# Substitutions in a minibinder against an Actinomycetaceae DUF2218 protein

The target is a DUF2218 domain-containing protein from Actinomycetaceae.

Target sequence: MESVATVTTSRAARYGKQLAAHMGRRISASWDGESGSLEFSDSCAVGLHASDEALTMSLKCPSDEIGHFESVIGRHLARFGAREALTVCWIRDDGSEGTTQGPFTPESKPAG

Starting binder sequence: GVEELAEELRRVFRAAGVMRQYRVILKALKRKKFAELAYAEYERARNAPGATPRRIAFAILVDYFEYTSQ

Predicted starting complex, target first:
Amino acid sequence: MESVATVTTSRAARYGKQLAAHMGRRISASWDGESGSLEFSDSCAVGLHASDEALTMSLKCPSDEIGHFESVIGRHLARFGAREALTVCWIRDDGSEGTTQGPFTPESKPAG
Amino acid sequence: GVEELAEELRRVFRAAGVMRQYRVILKALKRKKFAELAYAEYERARNAPGATPRRIAFAILVDYFEYTSQ
């Protein structure tokens, strides 16, 4: 299953780098200044790309795990972007309802 | 035209619950190359079996990802 989130921000490259650096402590992660990837398992990975207008994330994952990884990725990104009230909305290839993370208040811990 | 496509996509994104992303797509439609890709993808996706607003929005957002990545 594929799920995509397009997060409107002018700080897309900063968030992409931050997400890859944070996750890269535990999983295989890459960031080249504009694009990157996070590999959670052999069957679950997210591609990242920063444009001037948005950070776009494309998650490919088994359908029974995709909601979990939407939440992991989205909570971290929404926390990094709490000062601009980032909201991460996921849309799935099969039209089923994707998850939403954020916005968070600055200095608060994300809801788990 | 582009204006008609933008209005159709606005209705689709609203119905899909992703109006936050619509502004990004609207700006991208100012680029002729993306407008052509989006038009073709919109027609394909709306005519596909089992088409829904979410499936159409997904297709357009993937086009945006691919377009900006290359």

All structures and binding effects described here come from computation and have not been measured.

## Helices 2 and 4 at the target's strands and loops

The first step puts leucine in place of Val24 in binder helix 2, and predicted affinity goes down. Valine packs against target Thr8 and Ala54. Leucine keeps these neighbours and reaches Glu53, but binder Tyr64 and Thr68 both lose contact with target Ser51. The longer side chain may nudge the binder out of position, so the starting design remains the current lead.

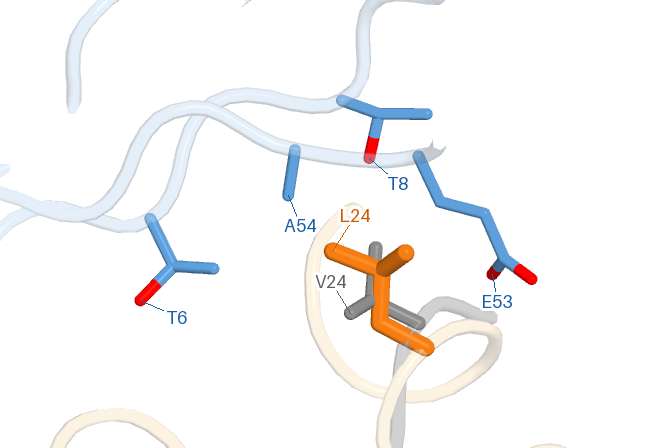
Leucine (orange) in place of binder Val24 (gray), with target Thr6, Thr8, Glu53 and Ala54 in blue. Throughout, dashed lines are the polar contacts of just the one model drawn; a bond that most other predictions lack is treated as absent in the text.

Next to the current lead, a variant with histidine in place of Arg54 and isoleucine in place of Leu61, both in helix 4, is predicted to bind far worse. Arg54 lies along target Gly95 and Glu97 and hydrogen-bonds to the Gly95 backbone, while Leu61 only grazes the target. The variant has no reliable modelled placement. Histidine may lack the necessary reach, although either substitution could be responsible.

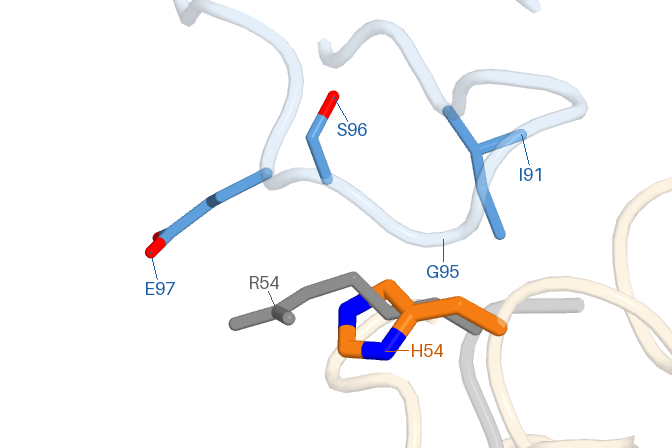
Histidine in place of binder Arg54, near target Ile91, Gly95, Ser96 and Glu97.

When serine is put in place of Phe58 in helix 4, binding should weaken sharply. The phenyl ring packs against target Glu2, Val4, Ile91, Arg92 and Asp93, spanning a strand and a loop. With serine, no dependable binding arrangement emerges. This lone substitution suggests that the ring is an anchor whose nonpolar surface a small hydroxyl side chain cannot replace.

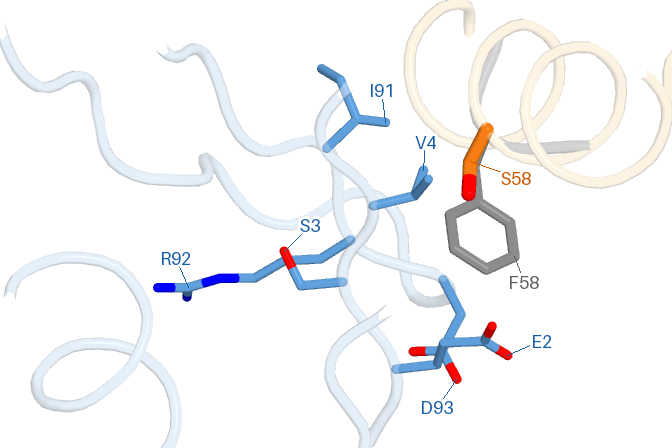
Serine in place of binder Phe58, overlaid on the earlier design's pose among target Glu2, Val4, Ile91, Arg92 and Asp93.

With tyrosine in place of Lys27, glutamine in place of Arg54 and lysine in place of Arg55, predicted binding falls short of the current lead. In helix 2, Tyr27 touches target Glu53 but cannot form lysine's salt bridge. Gln54 and Lys55 still meet target Gly95 and Asp94, respectively, without the arginines' hydrogen bonds to the loop backbone. Added packing elsewhere on helix 4 apparently does not make up for these polar losses.

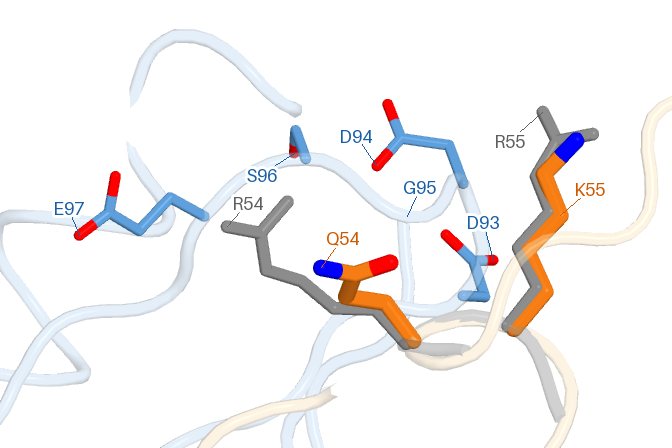
Glutamine in place of binder Arg54 and lysine in place of Arg55, beside target Asp93 to Glu97.

Serine in place of Arg20, together with asparagine in place of Phe58, sends predicted affinity steeply down. In helix 2, Arg20 hydrogen-bonds through its backbone to target Thr8 and packs against Thr87. The variant cannot be placed with confidence, and exchanging the Phe58 ring for a small amide could be enough to explain that.

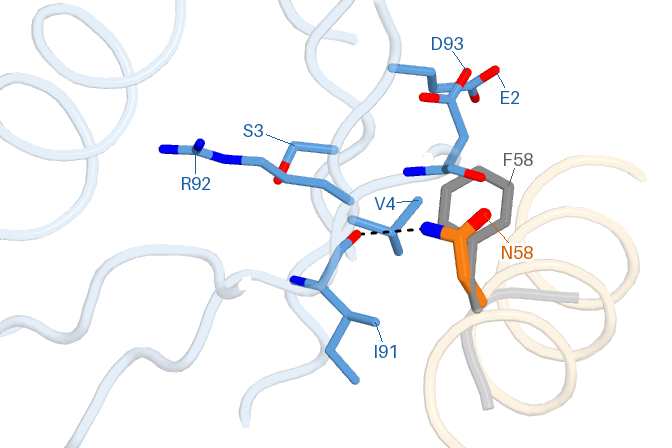
Asparagine in place of binder Phe58, among target Glu2, Val4, Ile91, Arg92 and Asp93.

## Around target Ile91 and the adjoining loop

Compared with the current lead, the variant with isoleucine in place of Ala57 is predicted to bind better. Alanine makes no lasting contact from this position in helix 4, whereas isoleucine reaches target Ile91. Binder Leu61 also settles against target Val4 and Ile91, although binder Val18 draws away from Ile91 and Arg20 from target Thr87. The larger nonpolar side chain probably extends the hydrophobic patch beside Phe58. This variant becomes the current lead.

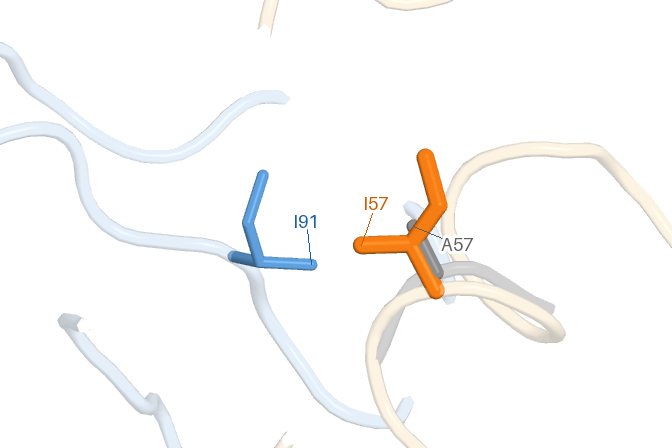
Isoleucine in place of binder Ala57, beside target Ile91.

When the next step puts histidine in place of Lys27, methionine in place of Phe58 and tyrosine in place of Thr68, binding should weaken greatly. These positions had supplied the salt bridge to target Glu53, the ring against Val4 and Ile91, and contacts with His49 and Ser51. No trustworthy complex is obtained. Methionine is nonpolar but lacks a flat ring, though its effect cannot be separated from the others.

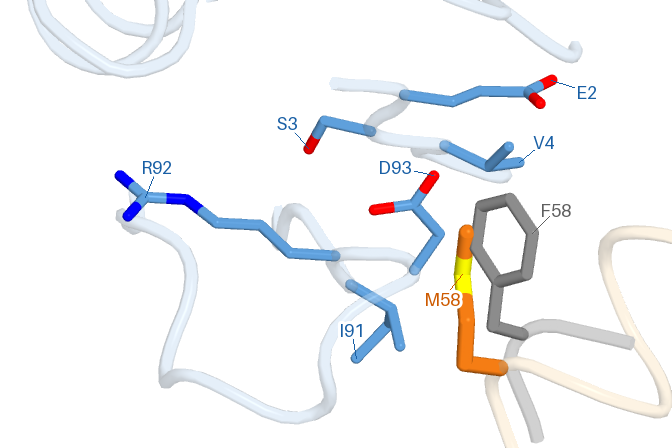
Methionine in place of binder Phe58, among target Glu2, Val4, Ile91, Arg92 and Asp93.

With asparagine in place of Arg55, lysine in place of Phe58 and glutamine in place of Ser69, predicted binding trails the current lead badly. Arg55 had rested on target Asp94 and Gly95, and Ser69 on target His49. The variant's position is unresolved, plausibly because lysine brings a charge to the nonpolar patch that the ring covered.

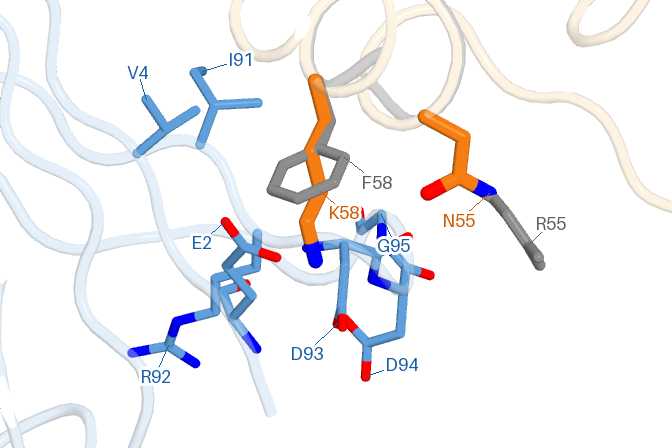
Lysine in place of binder Phe58 and asparagine in place of Arg55, overlaid on the earlier design's pose near target Val4 and Ile91 to Gly95.

Methionine in place of Val18, glutamate in place of Arg54 and threonine in place of Ser69 together bring a large drop in predicted affinity. Val18, in a binder loop, only brushes target Cys89 and Ile91, while Ser69 meets His49. There is no convincing placement to inspect, but the charge reversal at position 54 is a likely contributor, since the neighbouring target loop carries Asp93, Asp94 and Glu97.

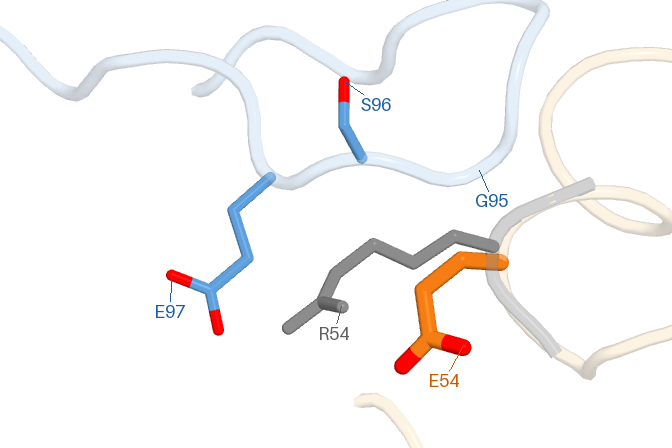
Glutamate in place of binder Arg54, near target Gly95, Ser96 and Glu97.

Beside the current lead, a variant with leucine in place of both Arg20 and Phe58 is expected to bind much worse. Its orientation on the target is uncertain. Arg20's bond to target Thr8 uses backbone atoms that leucine also has, so suspicion falls more on position 58, where hydrophobicity without the ring's shape may be insufficient.

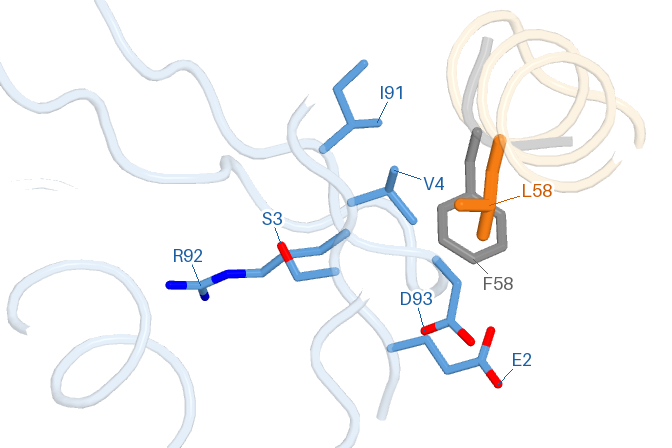
Leucine in place of binder Phe58, among target Glu2, Val4, Ile91, Arg92 and Asp93.

## Helix 4 near target His49 and Ser51

When glutamine is put in place of Tyr64, binding should weaken markedly. Tyrosine packs against target Thr6 and hydrogen-bonds to Ser51, whereas the glutamine variant finds no well-defined fit. Glutamine can also form hydrogen bonds, so the result suggests that the rigid ring and the reach of its hydroxyl matter.

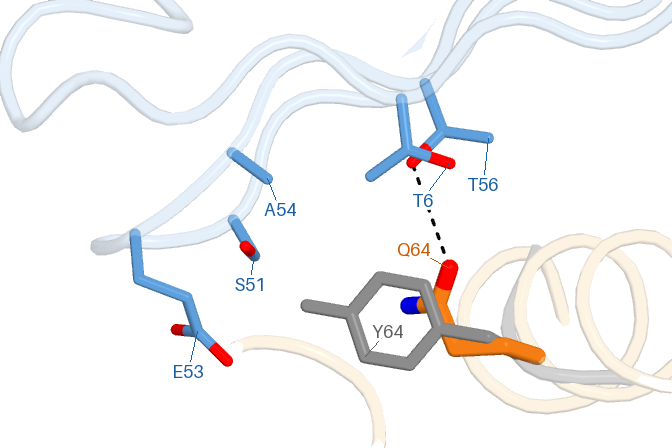
Glutamine in place of binder Tyr64, near target Thr6, Ser51, Glu53, Ala54 and Thr56.

With serine in place of Thr68, predicted binding roughly parallels that of the current lead. The backbone hydrogen bond to target His49 survives, while packing against Ser51 is lost. Threonine's methyl group therefore seems to contribute little, and the substitution is not carried forward.

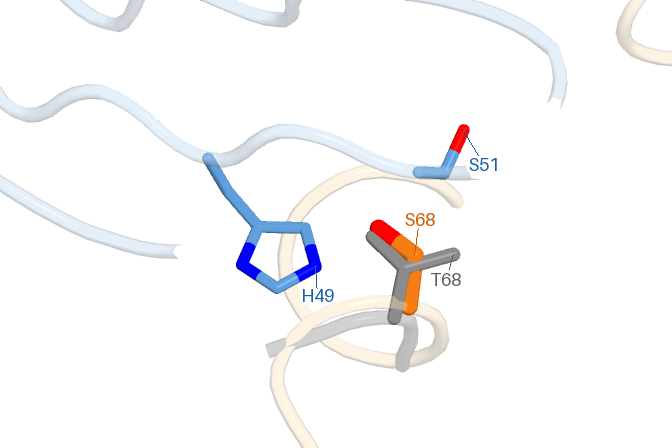
Serine in place of binder Thr68, beside target His49 and Ser51.

Glutamate in place of Arg54, leucine in place of Phe58 and arginine in place of Ser69 take predicted affinity far down. The variant has no reliable placement. Both the negative charge facing the acidic target loop and the loss of the ring recur from earlier unfavorable combinations, so little can be inferred about arginine beside target His49.

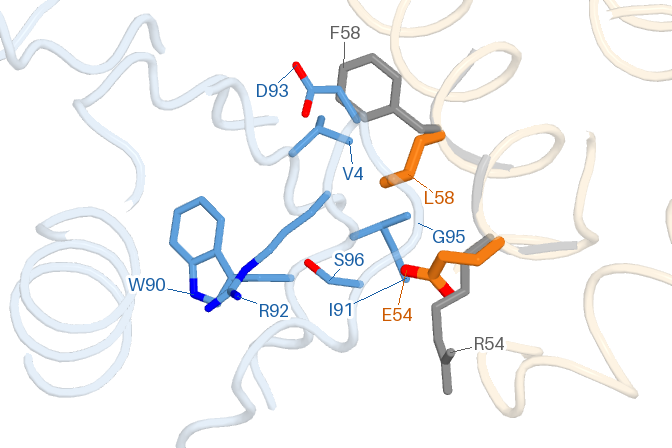
Leucine in place of binder Phe58 and glutamate in place of Arg54, overlaid on the earlier design's pose near target Val4, Ile91, Asp93 and Gly95.

## The strand surface around target Glu2 and Thr8

Relative to the current lead, a variant with lysine in place of Val62 and leucine in place of Asp63, both in helix 4, is predicted to bind better. Valine scarcely reaches target Glu2, but lysine packs against it, forms a salt bridge and hydrogen-bonds to target Ser58, despite the nearby positive charge of target Lys60. Binder Tyr64 and Phe65 also gain packing. Position 63 has no steady contact before or after, which makes lysine the likelier cause without proving it. Both substitutions enter the current lead.

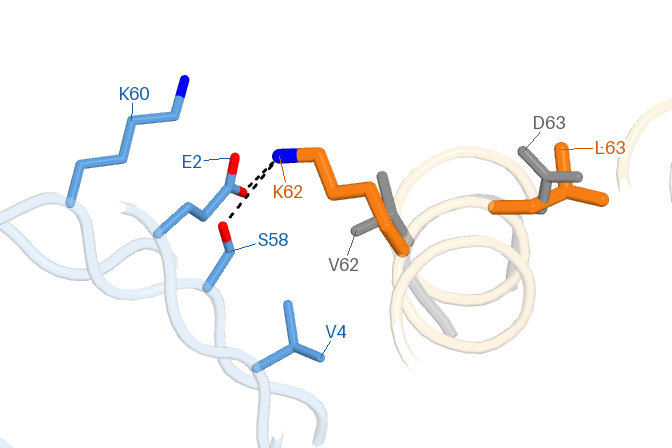
Lysine in place of binder Val62 and leucine in place of Asp63, with target Glu2, Val4, Ser58 and Lys60.

When lysine goes in place of Val24 and serine in place of Leu61, binding should weaken severely. Lys24 gains a salt bridge and a hydrogen bond to target Glu53 but gives up valine's packing on Thr6 and Ala54, while Ser61 only skims target Val4 and Ile91. The hydrogen bonds from binder Arg20 to target Thr8 and from binder Tyr64 to target Ser51 disappear. A new charge pair apparently cannot offset the disturbed fit.

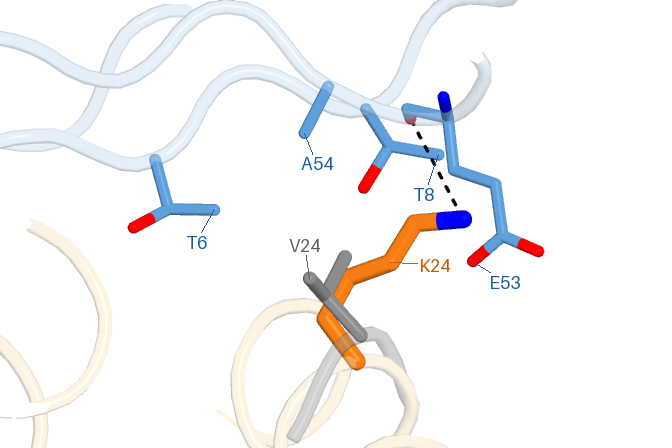
Lysine in place of binder Val24, with target Thr6, Thr8, Glu53 and Ala54.

With glutamine in place of Arg20, predicted binding about matches the current lead. Glutamine makes the same backbone hydrogen bond to target Thr8, suggesting that main-chain position matters more here than charge. The current lead retains arginine.

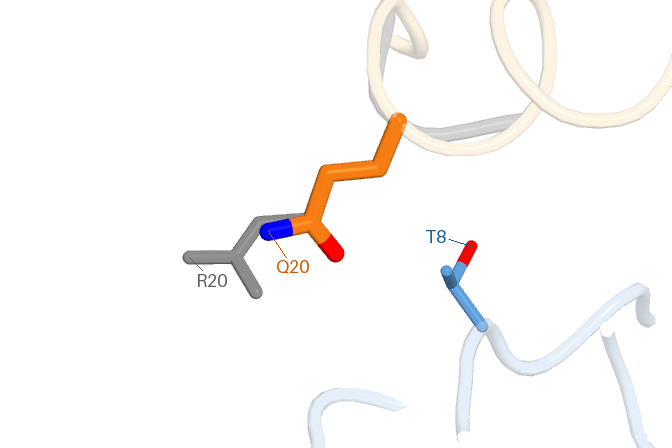
Glutamine in place of binder Arg20, beside target Thr8.

Alanine in place of Tyr39, asparagine in place of Leu61 and leucine in place of Phe65 together send predicted affinity up. Position 39, in helix 3, has no steady target contact in either form, and Asn61 loosens the packing on target Val4 and Ile91. Leu65 rests on target His49 and Thr56, covering less than phenylalanine's stretch across Gly47, Leu48 and Thr56 to Ser58. Binder Val18 gains contact with target Cys89 and binder Ser69 with His49, while binder Lys62 loses its bond to target Ser58 and Tyr64 its packing on Thr56. These contacts do not clearly explain the gain, and all three substitutions pass into the current lead.

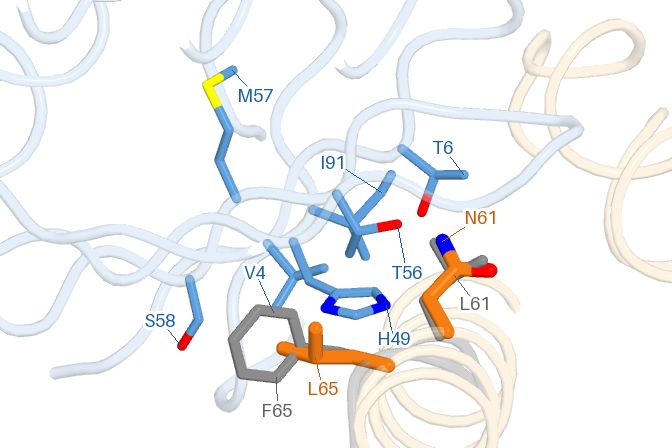
Leucine in place of binder Phe65 and asparagine in place of Leu61, near target Val4, Thr6, His49, Thr56 and Ile91.

Next to the current lead, a variant with serine in place of Val24 and isoleucine in place of Thr52 is predicted to bind far worse. Ser24 hydrogen-bonds to target Thr8 but no longer packs on Thr6 or Ala54, and Ile52, in a binder loop, moves into contact with target Gly95. Binder Gln21 and Tyr22 gain packing, yet binder Arg20 and Arg55 lose their hydrogen bonds to target Thr8 and Asp94. The binder may have shifted, through either substitution, and neither is kept.

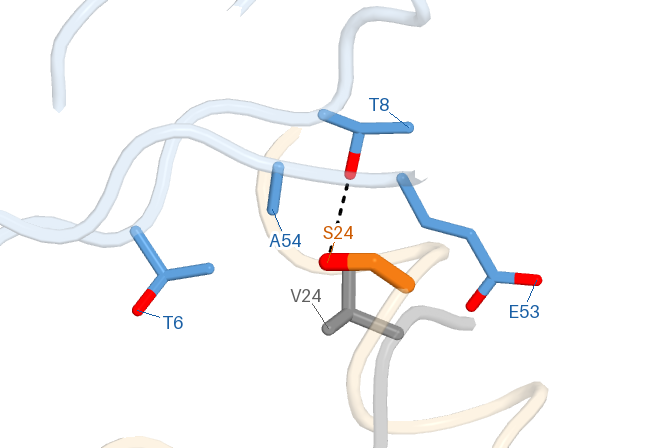
Serine in place of binder Val24, with target Thr6, Thr8, Glu53 and Ala54.

## The interface as a whole

The best design carries Ala39, Ile57, Asn61, Lys62, Leu63 and Leu65. It is predicted to bind far better than the starting design, and its interface is modelled with confidence.

Final binder sequence: GVEELAEELRRVFRAAGVMRQYRVILKALKRKKFAELAAAEYERARNAPGATPRRIIFAINKLYLEYTSQ

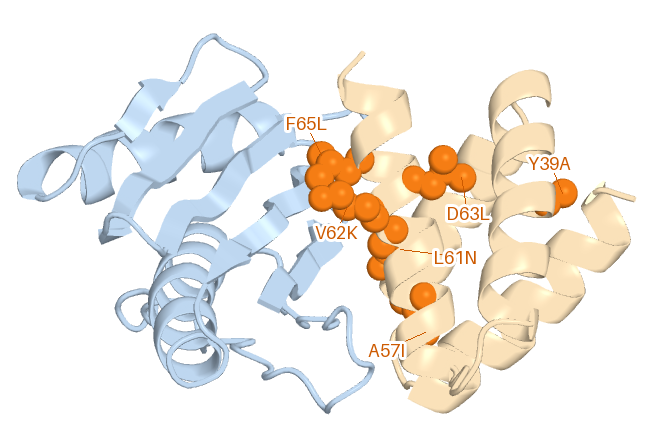
The final complex, with the target in pale blue, the binder in pale orange and the side chains that differ from the start as orange spheres.

The predictions favor a nonpolar center, with binder Phe58 against target Val4 and Ile91 and binder Ile57 adding to the cover of Ile91. They also favor Tyr64 reaching target Ser51, and a compact, nonpolar valine at position 24 against target Thr6, Thr8 and Ala54. Around these, the preferred designs set positive side chains against acidic target residues: Lys27 at Glu53, Lys62 at Glu2, and Arg54 and Arg55 along the loop from Asp94 to Glu97, although none of these was varied alone.

Binder positions 20 and 68 hydrogen-bond through their backbones and tolerate glutamine and serine, respectively, while Gln21, never varied, bonds to the backbone of target Cys89. Positions 61 and 65 accept asparagine and leucine, at least alongside Ala39. The predictions argue against removing the ring at position 58 or 64, placing a longer or polar side chain at 24, or turning a negative charge toward the acidic loop.